Substitutions in a minibinder against a hydrogenase maturation protease

The target was a hydrogenase maturation protease from a Euryarchaeota archaeon.

Target sequence: MICMSRKKLLVLGIGNPILSDDAVGILAAREIRNRNIPGVDVEELSASGIEVMEVMLDREKVVIVDAIMLPDGHPGDVFILREEDFLKTVHASSPHGINLPTAIALGRQTAPGRMPGEIVFIAMQVENIDTFSETLSPRIESKITGLVDTVEGELRKGSNK

Starting binder: MTKEMKKFLKDYEKPLKKEVKKLEKNADSAEKIKNAKQFLLNSFRKAYAETGLFPVGDGKELQKEIYKITLKLSRRINKAEKKYKKRQKQ

Folding the sequences together gives this model.
Amino acid sequence: MICMSRKKLLVLGIGNPILSDDAVGILAAREIRNRNIPGVDVEELSASGIEVMEVMLDREKVVIVDAIMLPDGHPGDVFILREEDFLKTVHASSPHGINLPTAIALGRQTAPGRMPGEIVFIAMQVENIDTFSETLSPRIESKITGLVDTVEGELRKGSNK
Amino acid sequence: MTKEMKKFLKDYEKPLKKEVKKLEKNADSAEKIKNAKQFLLNSFRKAYAETGLFPVGDGKELQKEIYKITLKLSRRINKAEKKYKKRQKQ
Repeated sequence: MICMSRKKLLVLGIGNPILSDDAVGILAAREIRNRNIPGVDVEELSASGIEVMEVMLDREKVVIVDAIMLPDGHPGDVFILREEDFLKTVHASSPHGINLPTAIALGRQTAPGRMPGEIVFIAMQVENIDTFSETLSPRIESKITGLVDTVEGELRKGSNK
Repeated sequence: MTKEMKKFLKDYEKPLKKEVKKLEKNADSAEKIKNAKQFLLNSFRKAYAETGLFPVGDGKELQKEIYKITLKLSRRINKAEKKYKKRQKQ
């Protein structure tokens, strides 16, 4: 019964809702929830590695949505990283991605049969994560719908199978 | 809310409120305003991460309370900054 309560697909929005662009993953996840896509659960988390692992359990596919600040990235750029690629880029940290690779590795070591087979990271390059504001910067706000569409497209790849 | 949760919020708010009140009385330099903003940001990030040491439901409740406290104090700092900048233009 417990396993039957979780849907096979999870969108996990990560970020901080009062630090301007750092909310972009959370806001994208909220919009995915508002679209009422069948078979999809949505969770919003702010940075606990243990909590991230726990919400992933008993899923087939997890799409993590987050902000990222790469030195050579342009604000509004969207990156899609498979789990394999995320592990290779662990030093190219998101502002809140501390311990995501560690949390995933711990889950695969301690609960291997319950971790999802597919984890995808979708991140948007942002420009302001140090201002207390509940609003996105204008540039990032203008691009968030494209991020949401990218997330939905990734979810539909899983649901077609 | 448990005693531990109430203590956590008090320990977060009390030193921040003191620094904001001090700034409101004596915001006579851009450096003091910058320092207050940085103090709030650093304190927020530390406290927000520490909510993860509580059970999930309790941690989420604390996060909502920290949002309220932090946004209120941030607006007070911004108001003090506005007054400072206005005086500099006169």

Every structure and binding outcome described here was computed, and none was measured.

Design 1. L71F changed Leu71, in the binder's third helix, which lay against the target's Ile18 and Glu134. Our model suggested that it severely hindered recognition of the target. No reliable binding arrangement emerged, perhaps because a rigid ring could not fit where leucine had. The starting binder remained the current lead.

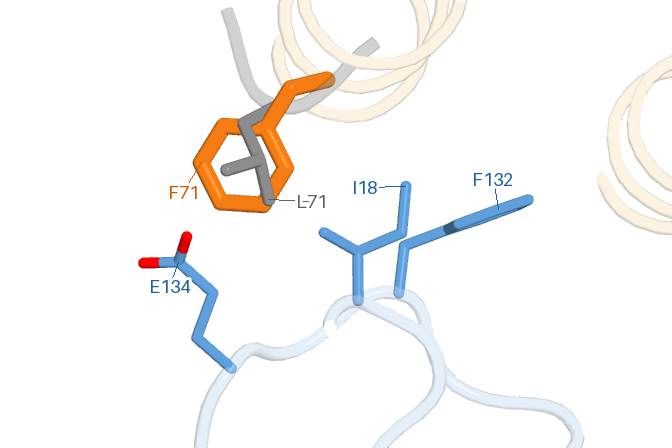
L71F beside the target's Ile18, Phe132 and Glu134, with the old side chain gray, the new one orange and target residues blue. In every panel, a dashed line is a polar contact in that particular model; a bond that most other predictions lack is treated as absent in the text.

Design 2. F44M replaced the second helix's Phe44, which nestled against the target's Asn16, Ile18, Leu19 and Phe132. The substitution was predicted to reduce affinity sharply. The complex could not be modelled with confidence. Methionine is hydrophobic too, but its flexible chain probably covered this patch less well than a flat ring.

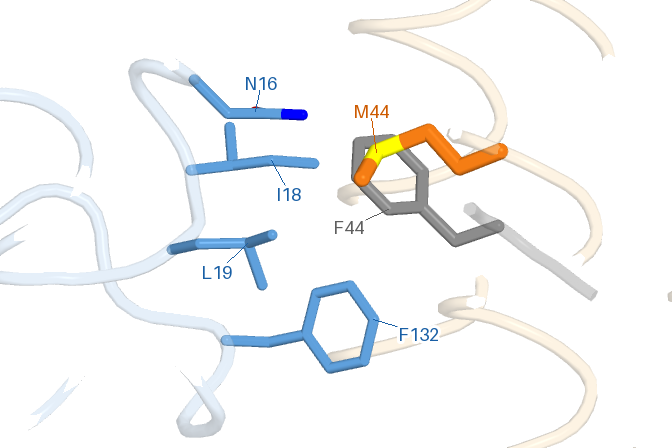
F44M with the target's Asn16, Ile18, Leu19 and Phe132.

Design 3. V56R altered Val56, in the third helix, which touched the target's Glu51. Versus the current lead, it was expected to bind about equally well. Arginine kept that contact and formed salt bridges with the target's Glu43 and Glu51, but the cost of shedding water may have offset them. It was not kept.

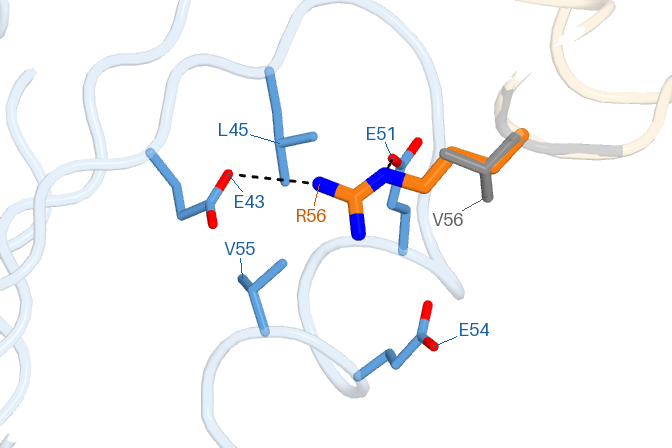
V56R with the target's Glu43, Leu45, Glu51, Glu54 and Val55.

Design 4. L41I exchanged the second helix's Leu41, which rested on the target's Leu19, Asp130 and Phe132, for its isomer. Where it was made, predicted affinity fell steeply. The binder found no dependable placement. Isoleucine branches closer to the backbone, so shape apparently mattered here as well as hydrophobicity.

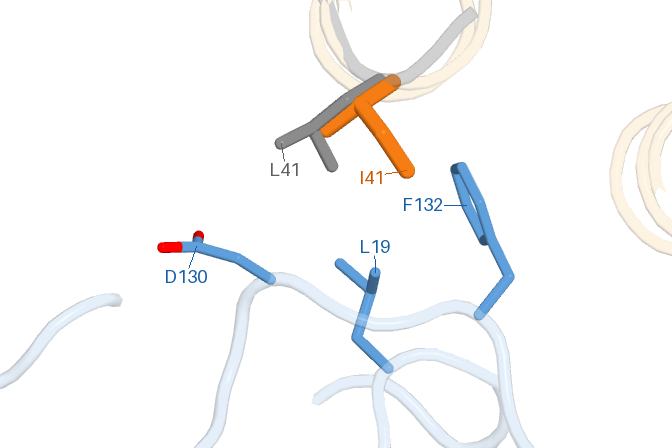
L41I, laid onto the earlier design's pose, with the target's Leu19, Asp130 and Phe132.

Design 5. R45V replaced Arg45, in the second helix, which hydrogen-bonded to the backbone of the target's Ile129 and formed a salt bridge with Asp130. Our model suggested that it greatly hindered recognition. No trustworthy complex resulted. Short, uncharged valine can make neither interaction, which likely cost the binder a polar anchor.

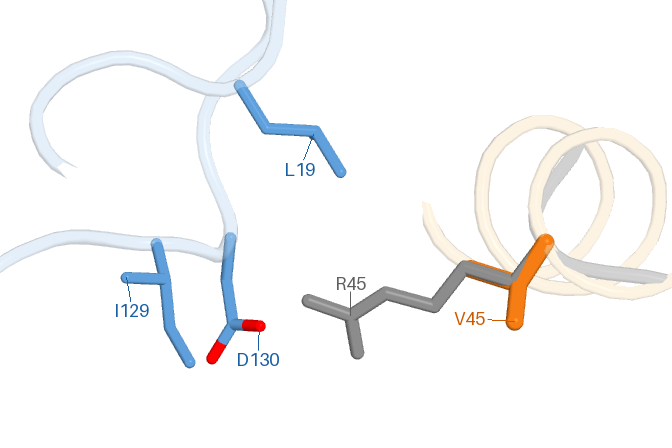
R45V, laid onto the earlier design's pose, with the target's Leu19, Ile129 and Asp130.

Design 6. L40W enlarged Leu40, a second-helix residue that leaned on the target's Phe132. The substitution reduced computed affinity by a wide margin. Tryptophan still reached Phe132, but the binder shifted: its Leu41 lost Asp130, Phe44 lost Leu19, and Arg45 lost its bond to Ile129. The bulky ring seemed to have levered its neighbours out of place.

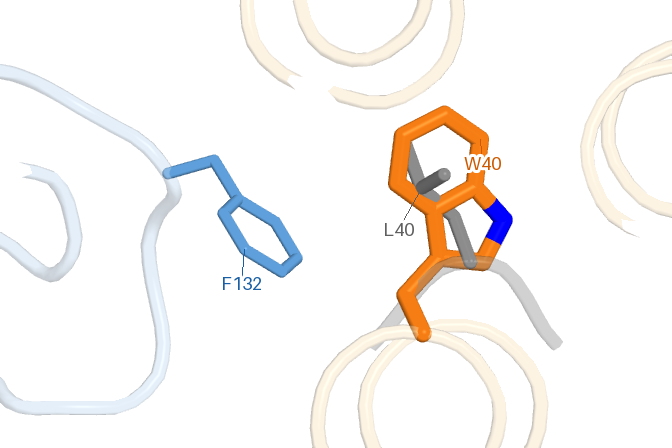
L40W with the target's Phe132.

Design 7. Y67N shortened Tyr67, in the third helix, which lay over the target's Pro17 and Ile18. Versus the current lead, it was predicted to bind better. Asparagine retained only the Ile18 contact, while the binder's Arg45 gained a hydrogen bond to the backbone of the target's Pro95. Removing the ring may have let the binder settle more comfortably. This design became the current lead.

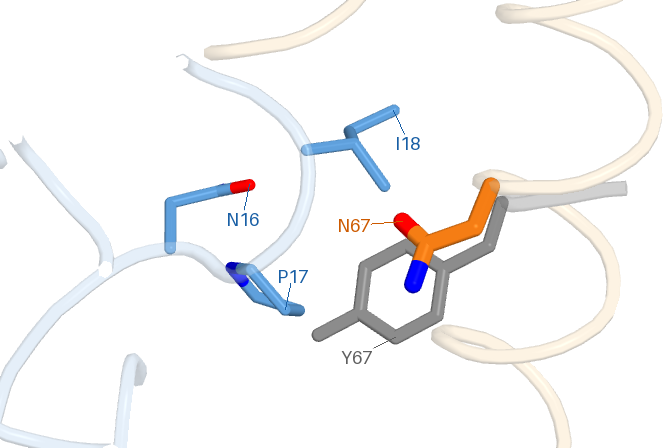
Y67N with the target's Asn16, Pro17 and Ile18.

Design 8. F44P returned to the binder's Phe44 and its contacts with the target's Asn16, Ile18, Leu19 and Phe132. With proline there, predicted affinity plunged. The model could not place the binder with any certainty. As with methionine, losing the ring was a likely cause, and proline may also have distorted the helix.

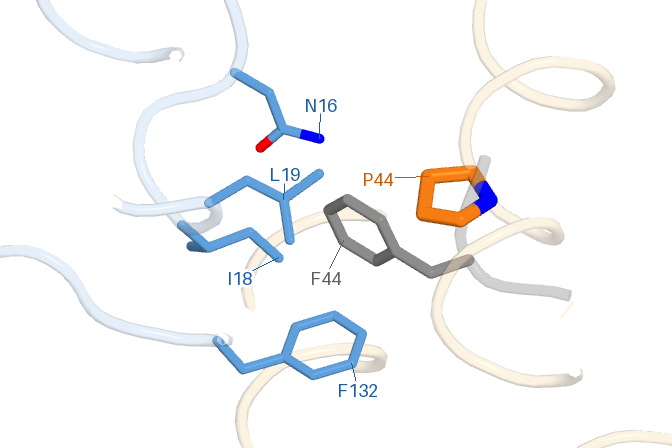
F44P with the target's Asn16, Ile18, Leu19 and Phe132.

Design 9. T70A trimmed Thr70, in the third helix, which touched the target's Ile18 and Phe132. Our model suggested that recognition was essentially unaffected. Alanine kept Phe132 and gave up Ile18, implying that this particular contact contributed little. The current lead retained threonine.

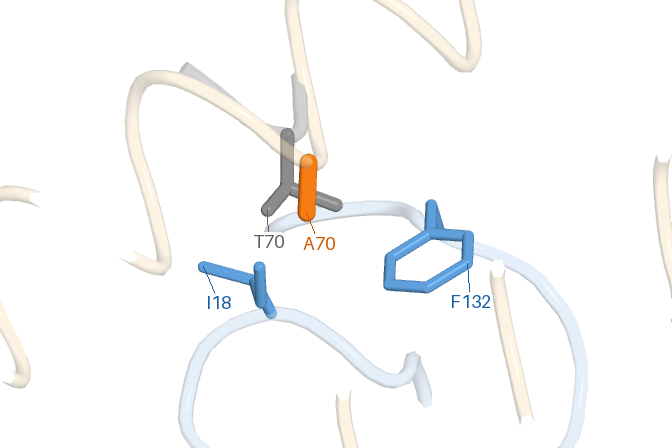
T70A with the target's Ile18 and Phe132.

Design 10. L71R put a charge in place of the binder's Leu71, which in the current lead contacted the target's Ile18, Phe132 and Glu134. The substitution was predicted to reduce affinity drastically. Arginine formed a salt bridge with Glu134 but lost Ile18 and Phe132, and the binder's Arg45 let go of Pro95. The charge pair apparently could not replace a snug hydrophobic fit.

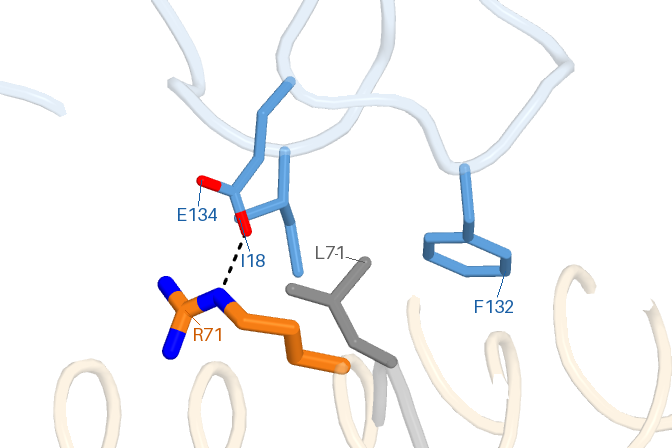
L71R with the target's Ile18, Phe132 and Glu134.

Design 11. Y48F removed the hydroxyl from the second helix's Tyr48, which in the current lead rested against the target's Ser46. Versus that lead, it was expected to bind about as well. Phenylalanine preserved the contact, suggesting that the hydroxyl was dispensable. The binder's Arg45 again lost its bond to Pro95, so that bond alone was unlikely to decide an outcome. Tyrosine stayed.

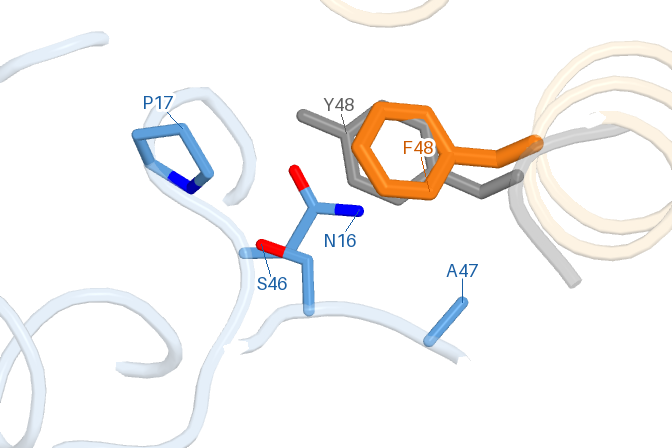
Y48F with the target's Asn16, Pro17, Ser46 and Ala47.

Design 12. L71Y again replaced the binder's Leu71, seated against the target's Ile18, Phe132 and Glu134. Where it was made, modelled affinity slipped. Tyrosine touched only Glu134, and the bond from the binder's Arg45 to Pro95 disappeared. Like phenylalanine and arginine, it was probably too large for leucine's place, although the contacts did not explain its milder penalty.

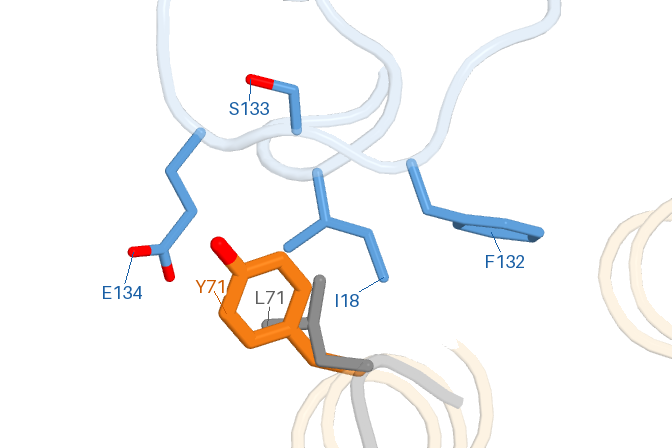
L71Y with the target's Ile18, Phe132, Ser133 and Glu134.

Design 13. Q63S shortened the third helix's Gln63, which in the current lead only grazed the target's Ser46 and Ala47. Our model suggested no appreciable effect on recognition. Serine just brushed Ser46, and the binder's Lys60 gained a salt bridge with the target's Glu43. Position 63 seemed peripheral, and the substitution was not carried forward.

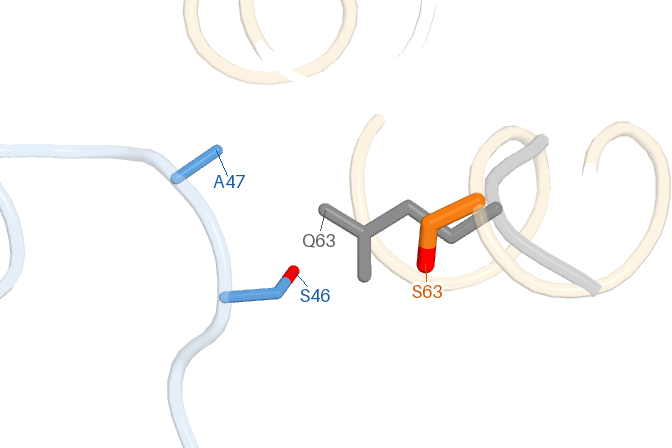
Q63S with the target's Ser46 and Ala47.

Design 14. D11K reversed the charge of Asp11, in the binder's first helix, which had no lasting contact with the target. The substitution was roughly neutral for predicted affinity. Lysine made no lasting contact either, so the position was presumably too remote to matter. The current lead was unchanged.

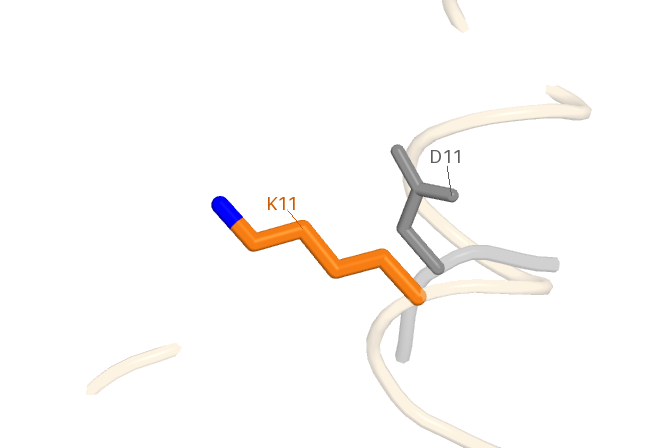
D11K, with no target residue close enough to be drawn.

Design 15. L40K placed a charge where the binder's Leu40 met the target's Phe132. Versus the current lead, it was predicted to bind far worse. Lysine still touched Phe132, but the binder's Ser74 no longer did, and Arg45 lost its bond to Pro95. Taken with the tryptophan result, this suggested that the site needed a compact, nonpolar side chain to keep the surrounding contacts aligned.

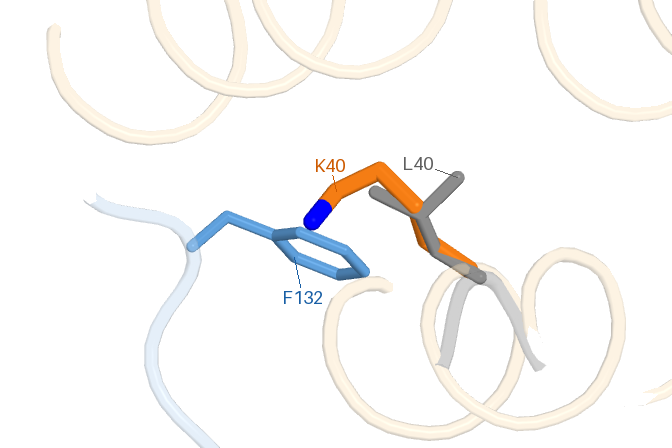
L40K with the target's Phe132.

Design 16. G52V added a side chain at Gly52, in the binder's second helix, which made only glancing contact with the target's Ser48. Where it was made, predicted affinity climbed. Valine settled against the target's Ala47, Ser48 and Gly49, and the binder's Lys60 gained a salt bridge with Glu51. It probably filled a gap beside these small loop residues. This design became the current lead.

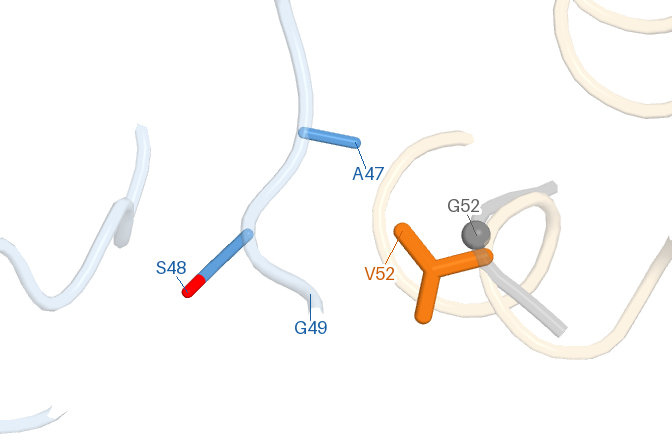
G52V with the target's Ala47, Ser48 and Gly49.

The best design overall was therefore Y67N+G52V, which had a confidently modelled interface and was predicted to bind better than the starting binder.

Final binder: MTKEMKKFLKDYEKPLKKEVKKLEKNADSAEKIKNAKQFLLNSFRKAYAETVLFPVGDGKELQKEINKITLKLSRRINKAEKKYKKRQKQ

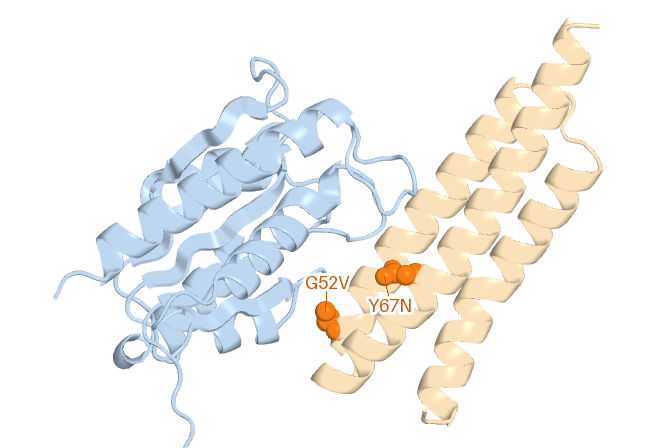
The whole final complex, with the target pale blue, the binder pale orange and the side chains that differ from the start as orange spheres.

So what did this target want? Above all, the predictions favored a close fit to the hydrophobic loop patch formed by its Ile18, Leu19 and Phe132. On the binder, that meant an aromatic ring at position 44 and leucines at 40, 41 and 71. Beside them, the predictions favored arginine at 45, which in the final model hydrogen-bonded to the target's backbone at Pro95 and Ile129, though its original salt bridge to Asp130 was no longer seen. They also favored the smaller asparagine over tyrosine at 67, and valine over glycine at 52, facing the target's Ala47 to Gly49 loop. Binder positions 11, 48, 56, 63 and 70 each tolerated the substitution tried.

The changes to avoid, by these predictions, were extra bulk or charge at binder positions 40 and 71, branching near the backbone at 41, and loss of the ring at 44 or the arginine at 45. New salt bridges were no guarantee of a predicted gain, especially when they came at the expense of hydrophobic contact.